# Editing an antibody Fv against an EthD domain-containing protein

The binder covered a largely helical surface of an EthD domain-containing protein from Actinomycetes, along with an adjoining loop and strand. Alanines and leucines made much of this patch nonpolar, with acidic side chains and backbone groups offering polar partners.

Target sequence: MVYQLTALYHHPDDVAAFEKHYTETHVPLTLALPGIRSLDVQRLGPGLDGSEPAYHQVVTLTFDSAEAVAQALATPAGETVLADIPNAAPNGVEILAGEVRSHL

Starting Fv: VH: QVQLVQSGAEVKETGESLNISCKVSGNSGILLYVSWVRQMPGNGLEWMGRIQLYVLDTNYRPSFQGHVTISADKSTSTAYLQWRSLKASDTAMYYCARRALDLTRIRGFHFALDIWGQGTMVTVSS VL: EIVMTQSPLTLPVTPGAPASISCRSSQSRPDPPPYNYIDWYLQKPGQSPQLLIYLASKLASGVPDRFSGSGSGTDFTLKISRVEAEDVGVYYCMQGFFFYDFGQGTRLEIK

Computed backbone of the complex, before any changes:
């Protein structure tokens, strides 16, 4: 059974600076997490009704279990990723977590 | 509310073993860390190491590696600091402290030790 | 391991006067800008330490706004704009990335 972290990034004041730091720094740090299975970035566009999205992007990290997440974040790589969050999310990020049930 | 409650004061002799405890009450998610901090009489604070209570992973300050053992009982949310053979230089106040880890705060993320136990005085006579 | 050096080690202050405590790290903090993982703690007489400042400049919950922190790189400062009797104790800076390293402490005294 897989476990996911979902990160909801608030709109940055400087989109170009955000994209540069996120892509060049935060993504490589996150991919170095032991046990990470995938990192998927959904850049949000207009809603189905054309409205502005509430967040800039939604990011999903996949791990094998809650234990795998805790183990990854307890390593030096994990501490480094966590330390970069204020730079990667200058206007904040909300992080949700849970087990995944697939209905396919 | 999270609280850290430590075991009572200890008076021991050189060469004895000792195990002191720090019980975490309240909500303890998968990212709960407990650190041990030593304060020798008349001296400042020294971080000794920490344990992650969910996976029991430990990190030691190198100078304390091999001199003490940090462990925990996940089912009781209790961290331990253990000596196999006490020395007179182990006479000190020992604090446990929780590492703050708030992933939901906008701009508030940090690693500070935000909640501390009351301390356990250990006196080792030769 | 990072050595955190505080000055002064003893700080006598007249009630109501400002106070300033310096903390210097032996090397630049291994942190991404714009944040520095430097914390400040107060240990009042006979009590456990309590968090005052995190991320070099942010006040912990319940800490009066007469406390402030600043600095970056290797030099950090804690300031008290108007010292009160309840501020007596030992102030510690700490670098808080991965390994924690405390300064040696600054004893604030009312003279």
């Amino acid at each position: 059974m897989v476990y996911q972290l979902t990160a909801l990034y608030h709109h940055p004041d400087d989109v170009a600076a955000f994209e540069k730091h996120y892509t060049e720094t935060h993504v490589p740090l996150t991919l170095a997490l032991p046990g990470i299975r995938s990192l998927d970035v959904q850049r949000l566009g207009p809603g189905l009704d054309g409205s502005e999205p509430a967040y800039h992007q939604v990011v999903t990290l996949t791990f094998d279990s809650a234990e795998a997440v805790a183990q990854a974040l307890a390593t030096p790589a994990g501490e480094t990723v966590l330390a970069d969050i204020p730079n990667a999310a200058p206007n904040g990020v909300e992080i949700l977590a849970g087990e995944v049930r697939s209905h396919l | 509310q999270v609280q850290l409650v430590q075991s009572g004061a200890e008076v021991k002799e050189t060469g004895e073993s000792l195990n002191i405890s720090c019980k975490v009450s309240g909500n303890s998610g998968i990212l709960l860390y407990v650190s041990w901090v030593r304060q020798m009489p008349g001296n400042g604070l020294e971080w000794m190491g920490r344990i992650q209570l969910y996976v029991l992973d430990t990190n030691y300050r190198p100078s304390f590696q091999g001199h003490v053992t940090i462990s925990a009982d996940k089912s009781t949310s209790t961290a331990y600091l253990q000596w196999r053979s006490l020395k007179a230089s182990d006479t000190a106040m020992y604090y446990c402290a929780r590492r703050a880890l708030d992933l939901t705060r906008i701009r508030g993320f940090h690693f500070a030790l935000d909640i501390w136990g009351q301390g356990t005085m250990v006196t080792v006579s030769s | 391991e990072i050595v955190m050096t505080q000055s002064p080690l003893t700080l006598p202050v007249t009630p109501g006067a400002p106070a300033s405590i310096s903390c210097r790290s032996s090397q630049s903090r291994p942190d991404p800008p714009p944040y520095n993982y430097i914390d400040w703690y107060l240990q009042k007489p006979g009590q456990s330490p309590q968090l005052l400042i995190y991320l070099a400049s942010k006040l912990a919950s319940g800490v009066p706004d007469r406390f402030s922190g600043s600095g970056s790189g290797t030099d950090f400062t804690l300031k008290i704009s108007r010292v009160e009797a309840e501020d007596v104790g030992v102030y510690y800076c700490m670098q808080g990335f991965f390994f924690y390293d405390f300064g040696q402490g600054t004893r604030l005294e009312i003279k």

All structures and outcomes here were computed rather than measured, so the predictions may be mistaken. Binder residues carry H: for the heavy chain or L: for the light chain, and target residues have no prefix. Numbering is sequential along each chain.

In the starting model, heavy-chain loops CDR-H1 and CDR-H2 lay along the helical stretch from Ala66 to Ala74. CDR-H3 reached Glu79, Leu82, Ala83 and the segment from Pro90 to Ile95, while the light chain met residues from Pro76 to Asn87. Each candidate was built on the current lead, initially this design.

## Candidate 1: aspartate in place of H:Arg50, lysine in place of H:Tyr54, methionine in place of L:Tyr35

This candidate ranked far lower than the starting design. Previously, H:Tyr54 had rested on Ala66, Glu67 and Ala70, L:Tyr35 had met Pro86, and H:Arg50 had grazed Glu79. The new complex could not be modelled reliably. Lost aromatic packing or a negative charge near Glu79 may have contributed.

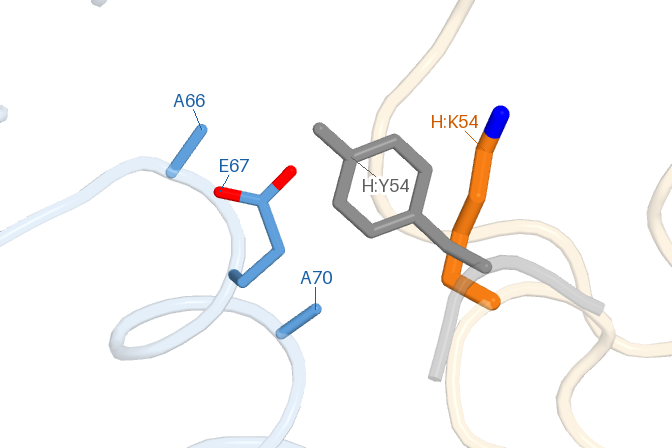
Lysine (orange) in place of H:Tyr54 (gray), with target residues Ala66, Glu67 and Ala70 in blue. These views use one predicted model apiece and draw its polar contacts as dashes; the discussion ignores those that don't recur across predictions.

## Candidate 2: glutamate in place of H:Val55, glutamine in place of H:Arg99, tyrosine in place of L:Phe98

The predicted effect was strongly negative, and no dependable binding geometry emerged. Neutral glutamine could not reproduce the salt bridge from H:Arg99 to Glu79, and glutamate put an acid where H:Val55 had touched Glu67. Both suggested a poorer charge match, although altering L:Phe98 beside Pro76 and Glu79 could also have mattered.

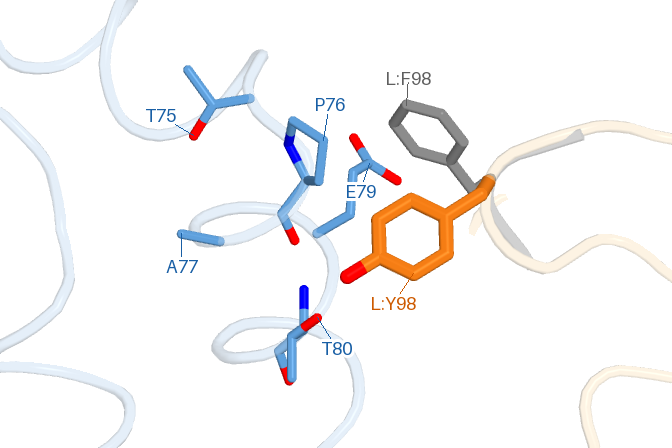
Tyrosine in place of L:Phe98, superposed near Pro76, Glu79 and Thr80.

## Candidate 3: isoleucine in place of H:Val55, valine in place of H:Ile106, valine in place of L:Pro33

Predicted to bind more tightly, this design became the current lead. H:Ile55 kept Ala70 and Gln71 but left Glu67. H:Val106 traded packing on Gly92 for a backbone-to-backbone hydrogen bond with Val93, and H:Leu103 gained a similar bond with Ile95.

This pairing along the target strand may have outweighed the losses, which included hydrogen bonds from L:Pro33 to Asn87 and from H:Arg107 to Pro90. Meanwhile, L:Tyr35 shifted from Pro86 to Ala83.

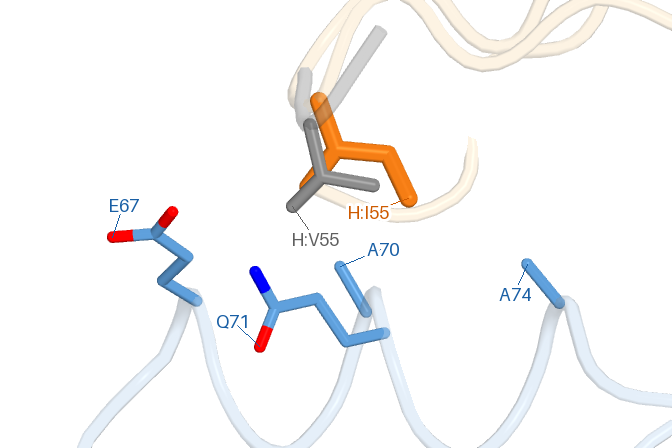
Isoleucine in place of H:Val55, with Glu67, Ala70, Gln71 and Ala74.

## Candidate 4: leucine in place of H:Phe111, glutamate in place of L:Asn36, glycine in place of L:Phe98

The combination was computed to be highly unfavorable. In the current lead, H:Phe111 covered Leu82 and Ala83, L:Phe98 met Glu79, and L:Asn36 had no lasting target contact. Reduced cover over the helix was one possible cause, but the candidate's placement was too uncertain to tell.

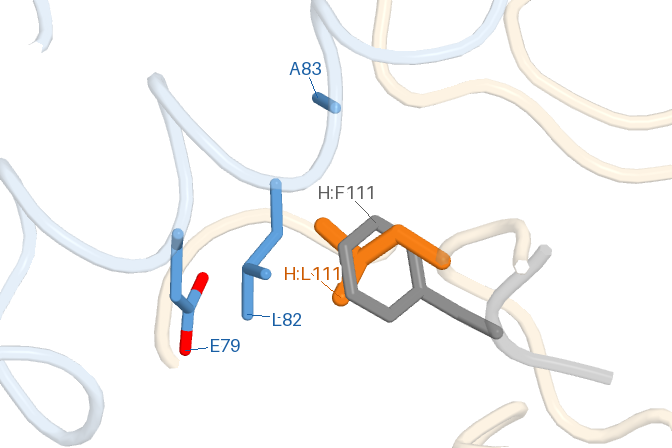
Leucine in place of H:Phe111, with Glu79, Leu82 and Ala83.

## Candidate 5: phenylalanine in place of H:Leu101, proline in place of H:Gly108, histidine in place of L:Arg29

This variant was predicted to bind more weakly. H:Phe101 touched Leu82 as leucine had, and the other edited positions stayed off the target. Elsewhere, L:Phe97 lost Ala83. Proline might have restricted a loop shape that glycine allowed, though the contacts did not establish this.

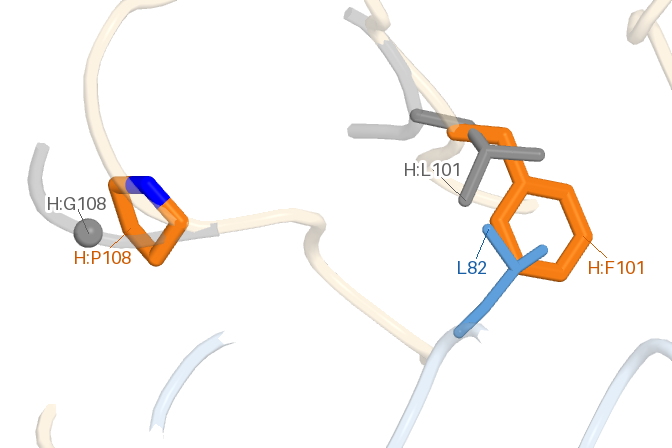
Phenylalanine in place of H:Leu101 and proline in place of H:Gly108, with Leu82.

## Candidate 6: asparagine in place of H:Gln52, tyrosine in place of H:Leu101, aspartate in place of H:Leu113

These edits ranked far below the current lead and yielded no trustworthy complex. H:Gln52 had only brushed Ala70, while H:Leu101 had leaned on Leu82. A hydroxyl near that leucine could have been costly, or charge at the noncontacting H:Leu113 position could have disturbed the antibody's own packing.

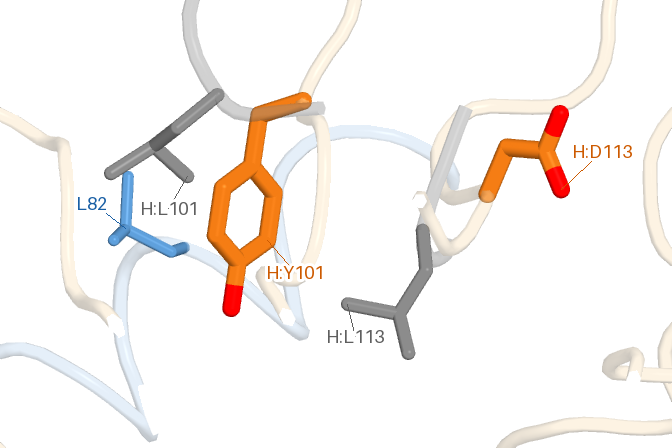
Tyrosine in place of H:Leu101 and aspartate in place of H:Leu113, with Leu82.

## Candidate 7: serine in place of H:Ile30, serine in place of H:Leu31, leucine in place of L:Phe97

Much weaker binding was predicted, with the binder's position unresolved. H:Ile30 had skimmed the surface around Val69, H:Leu31 had met Leu73, and L:Phe97 had covered Glu79 and Ala83. Smaller side chains, especially the polar serines, plausibly gave up useful hydrophobic contact.

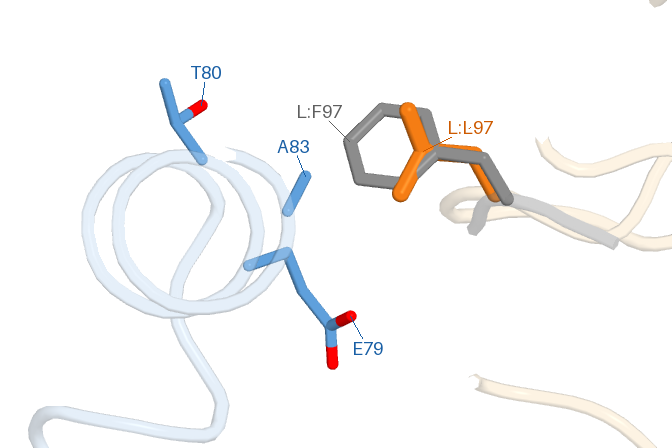
Leucine in place of L:Phe97, with Glu79, Thr80 and Ala83.

## Candidate 8: asparagine in place of L:Tyr35, leucine in place of L:Tyr37, glycine in place of L:Phe98

The predicted effect was roughly neutral, and the current lead stayed. Ala83 lost contact with L:Asn35 and L:Phe97 but gained L:Pro34. L:Leu37 still touched it, without tyrosine's hydrogen bond to its backbone. In possible compensation, Glu79 gained a hydrogen bond from the L:Gly98 backbone and a salt bridge with H:Arg50.

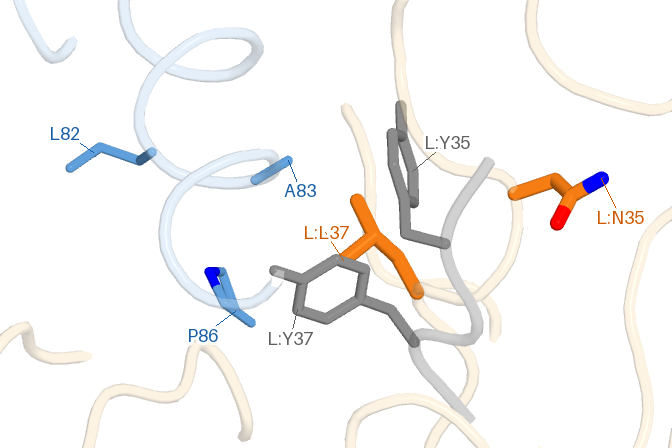
Leucine in place of L:Tyr37 and asparagine in place of L:Tyr35, with Leu82, Ala83 and Pro86.

## Candidate 9: glycine in place of H:Arg107, tryptophan in place of H:Phe109, tyrosine in place of L:Phe97

The candidate ranked lower. Yet H:Trp109 reached beyond Leu82 to Ile85 and Ile95, and L:Tyr97 exchanged packing on Glu79 for a hydrogen bond to Thr80. H:Arg107 had made only glancing contact, as did its replacement. The contacts did not readily explain the decline.

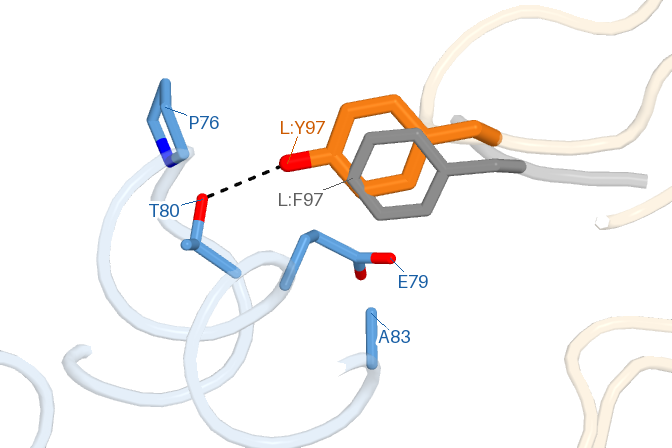
Tyrosine in place of L:Phe97, with Pro76, Glu79, Thr80 and Ala83.

## Candidate 10: methionine in place of H:Ile30, isoleucine in place of H:Leu103, aspartate in place of L:Phe98

The computed effect was large and unfavorable, leaving no credible pose to inspect. H:Ile30 had been peripheral, but H:Leu103 had held Ile95 through both backbone and side chain. Isoleucine's branching near the backbone may have upset that fit, and aspartate may have repelled Glu79, which L:Phe98 had contacted.

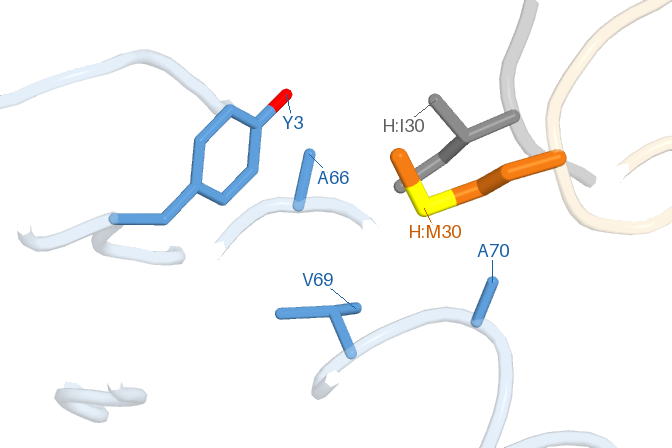
Methionine in place of H:Ile30, with Tyr3, Ala66, Val69 and Ala70.

## Candidate 11: valine in place of H:Ile55, arginine in place of L:Tyr35, tyrosine in place of L:Phe97

The predicted effect was negative. H:Val55 regained Glu67, L:Arg35 left Ala83 for Pro86 and a hydrogen bond to Asn87, and L:Tyr97 again bonded to Thr80. Polar groups must shed water to pair at an interface, and these bonds perhaps did not repay that cost.

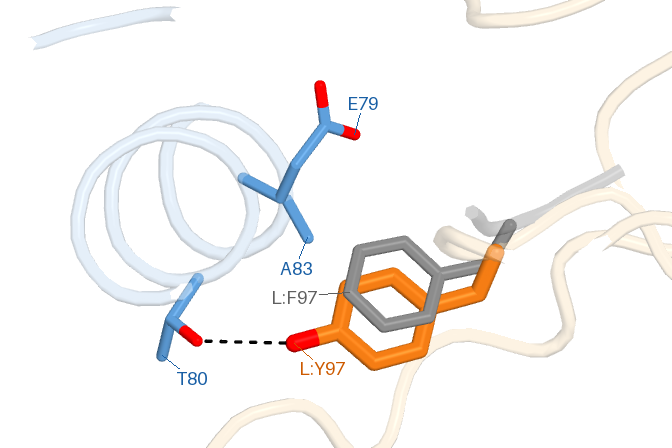
Tyrosine in place of L:Phe97, with Glu79, Thr80 and Ala83.

## Candidate 12: asparagine in place of L:Asp31, isoleucine in place of L:Tyr37, glycine in place of L:Phe98

This set was computed to be favorable and was carried forward. L:Ile37 stayed against Ala83 without tyrosine's hydrogen bond, L:Gly98 only grazed Glu79, and L:Asn31, like the aspartate, made no persistent contact. No new interaction accounted for the gain, although removing a negative charge may have suited this acidic surface.

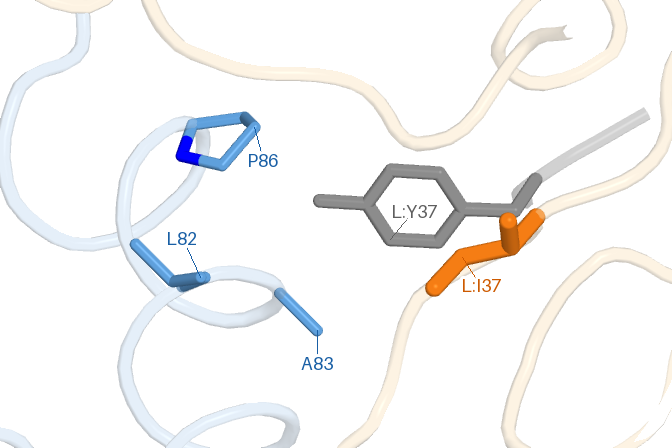
Isoleucine in place of L:Tyr37, with Leu82, Ala83 and Pro86.

## Candidate 13: proline in place of H:Gly108, asparagine in place of H:His110, leucine in place of H:Phe111

Binding was predicted to be weaker than for the current lead, now candidate 12. H:Leu111 retained Leu82 and Ala83 but lost phenylalanine's reach to Glu79, while the other edited positions remained off the target. H:Pro108 and H:Leu111 had each appeared in an earlier lower-ranked candidate, but neither was tested alone.

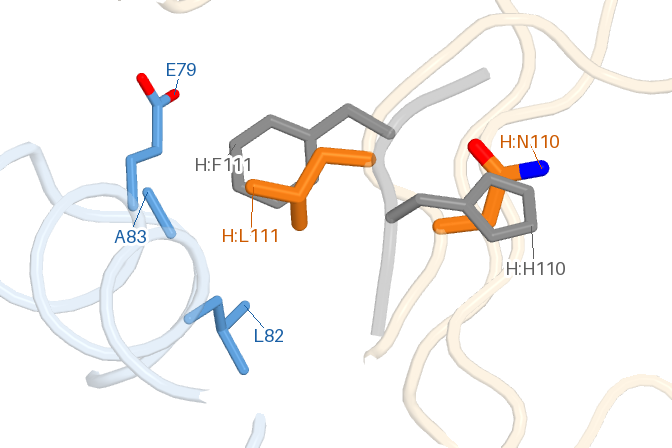
Leucine in place of H:Phe111 and asparagine in place of H:His110, with Glu79, Leu82 and Ala83.

## Candidate 14: tyrosine in place of H:Thr104, proline in place of H:Val106, tryptophan in place of H:Phe109

The ranking was essentially unchanged, so these edits were dropped. H:Trp109 added Ile95 to its contacts with Leu82 and Ile85, whereas H:Pro106 kept Glu94 but lost His10 and Gly92. H:Tyr104, like threonine, merely skimmed the strand. Gains and losses may have cancelled.

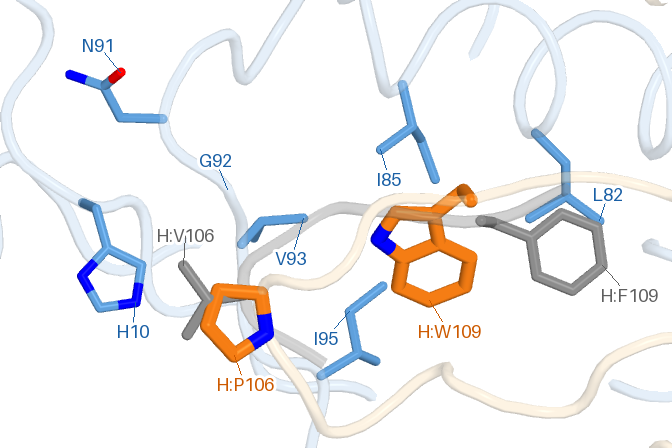
Tryptophan in place of H:Phe109 and proline in place of H:Val106, with His10, Leu82, Ile85, Gly92 and Ile95.

## Candidate 15: phenylalanine in place of H:Leu101, alanine in place of L:Pro34, tyrosine in place of L:Lys58

This candidate ranked higher and became the current lead. H:Phe101 reached Leu82, which H:Leu101 had by then stopped touching steadily. L:Ala34 brushed Ala83 where proline had brushed Asn87, and neighboring L:Val33 gained a backbone hydrogen bond to Asn87, perhaps through a freer loop. L:Tyr58, like lysine, stayed off the target. H:Phe101 had also appeared in candidate 5, so the accompanying edits or the changed background probably mattered.

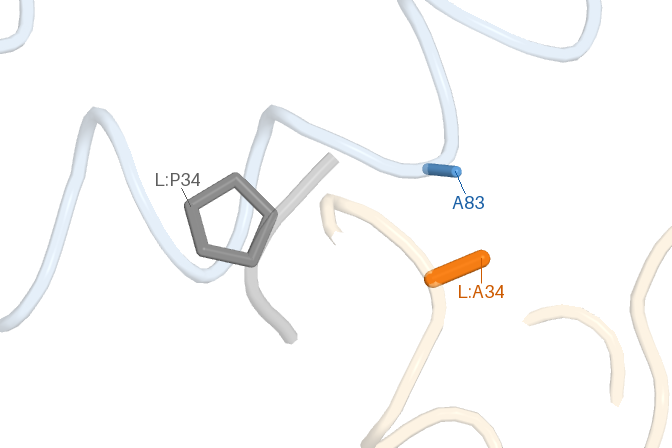
Alanine in place of L:Pro34, superposed near Ala83.

## The resulting design

Candidate 15 was the best overall and ranked far higher than the start, with a confidently predicted interface. It combined its own edits with those of candidates 3 and 12.

Final Fv: VH: QVQLVQSGAEVKETGESLNISCKVSGNSGILLYVSWVRQMPGNGLEWMGRIQLYILDTNYRPSFQGHVTISADKSTSTAYLQWRSLKASDTAMYYCARRAFDLTRVRGFHFALDIWGQGTMVTVSS VL: EIVMTQSPLTLPVTPGAPASISCRSSQSRPNPVAYNIIDWYLQKPGQSPQLLIYLASYLASGVPDRFSGSGSGTDFTLKISRVEAEDVGVYYCMQGFGFYDFGQGTRLEIK

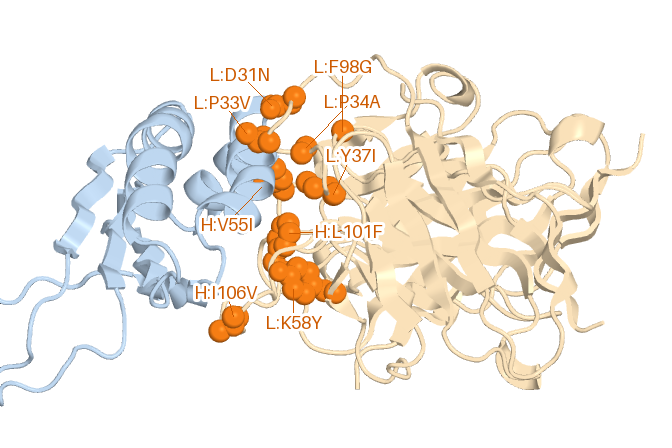
The final complex, with the target pale blue, the binder pale orange and side chains that differ from the start as orange spheres.

## What this target wants from a binder

Because edits came in groups, preferences at single positions remained inferences. The predictions favored aromatic cover over Leu82 and Ala83, shared among H:Phe101, H:Phe109, H:Phe111 and L:Phe97, with aliphatic L:Ile37 alongside and positively charged H:Arg99 paired with Glu79. From Ala66 to Leu73, they favored the largely nonpolar H:Ile30, H:Leu31, H:Tyr54 and H:Ile55.

At the strand and loops, the best model used aliphatic H:Leu103 against Ile95 and H:Val106 against His10 and Gly92. Hydrogen bonds involving backbone joined H:Leu103 to Ile95, H:Arg107 to Pro90 and L:Val33 to Asn87. The rings of L:Tyr37 and L:Phe98 were dispensable.

The predictions disfavored combinations that put acids near Glu67 or Glu79, made hydrophobic heavy-chain positions polar, placed proline at H:Gly108, or replaced H:Phe111 or L:Phe97. Added bulk or new side-chain hydrogen bonds did not ensure tighter predicted binding.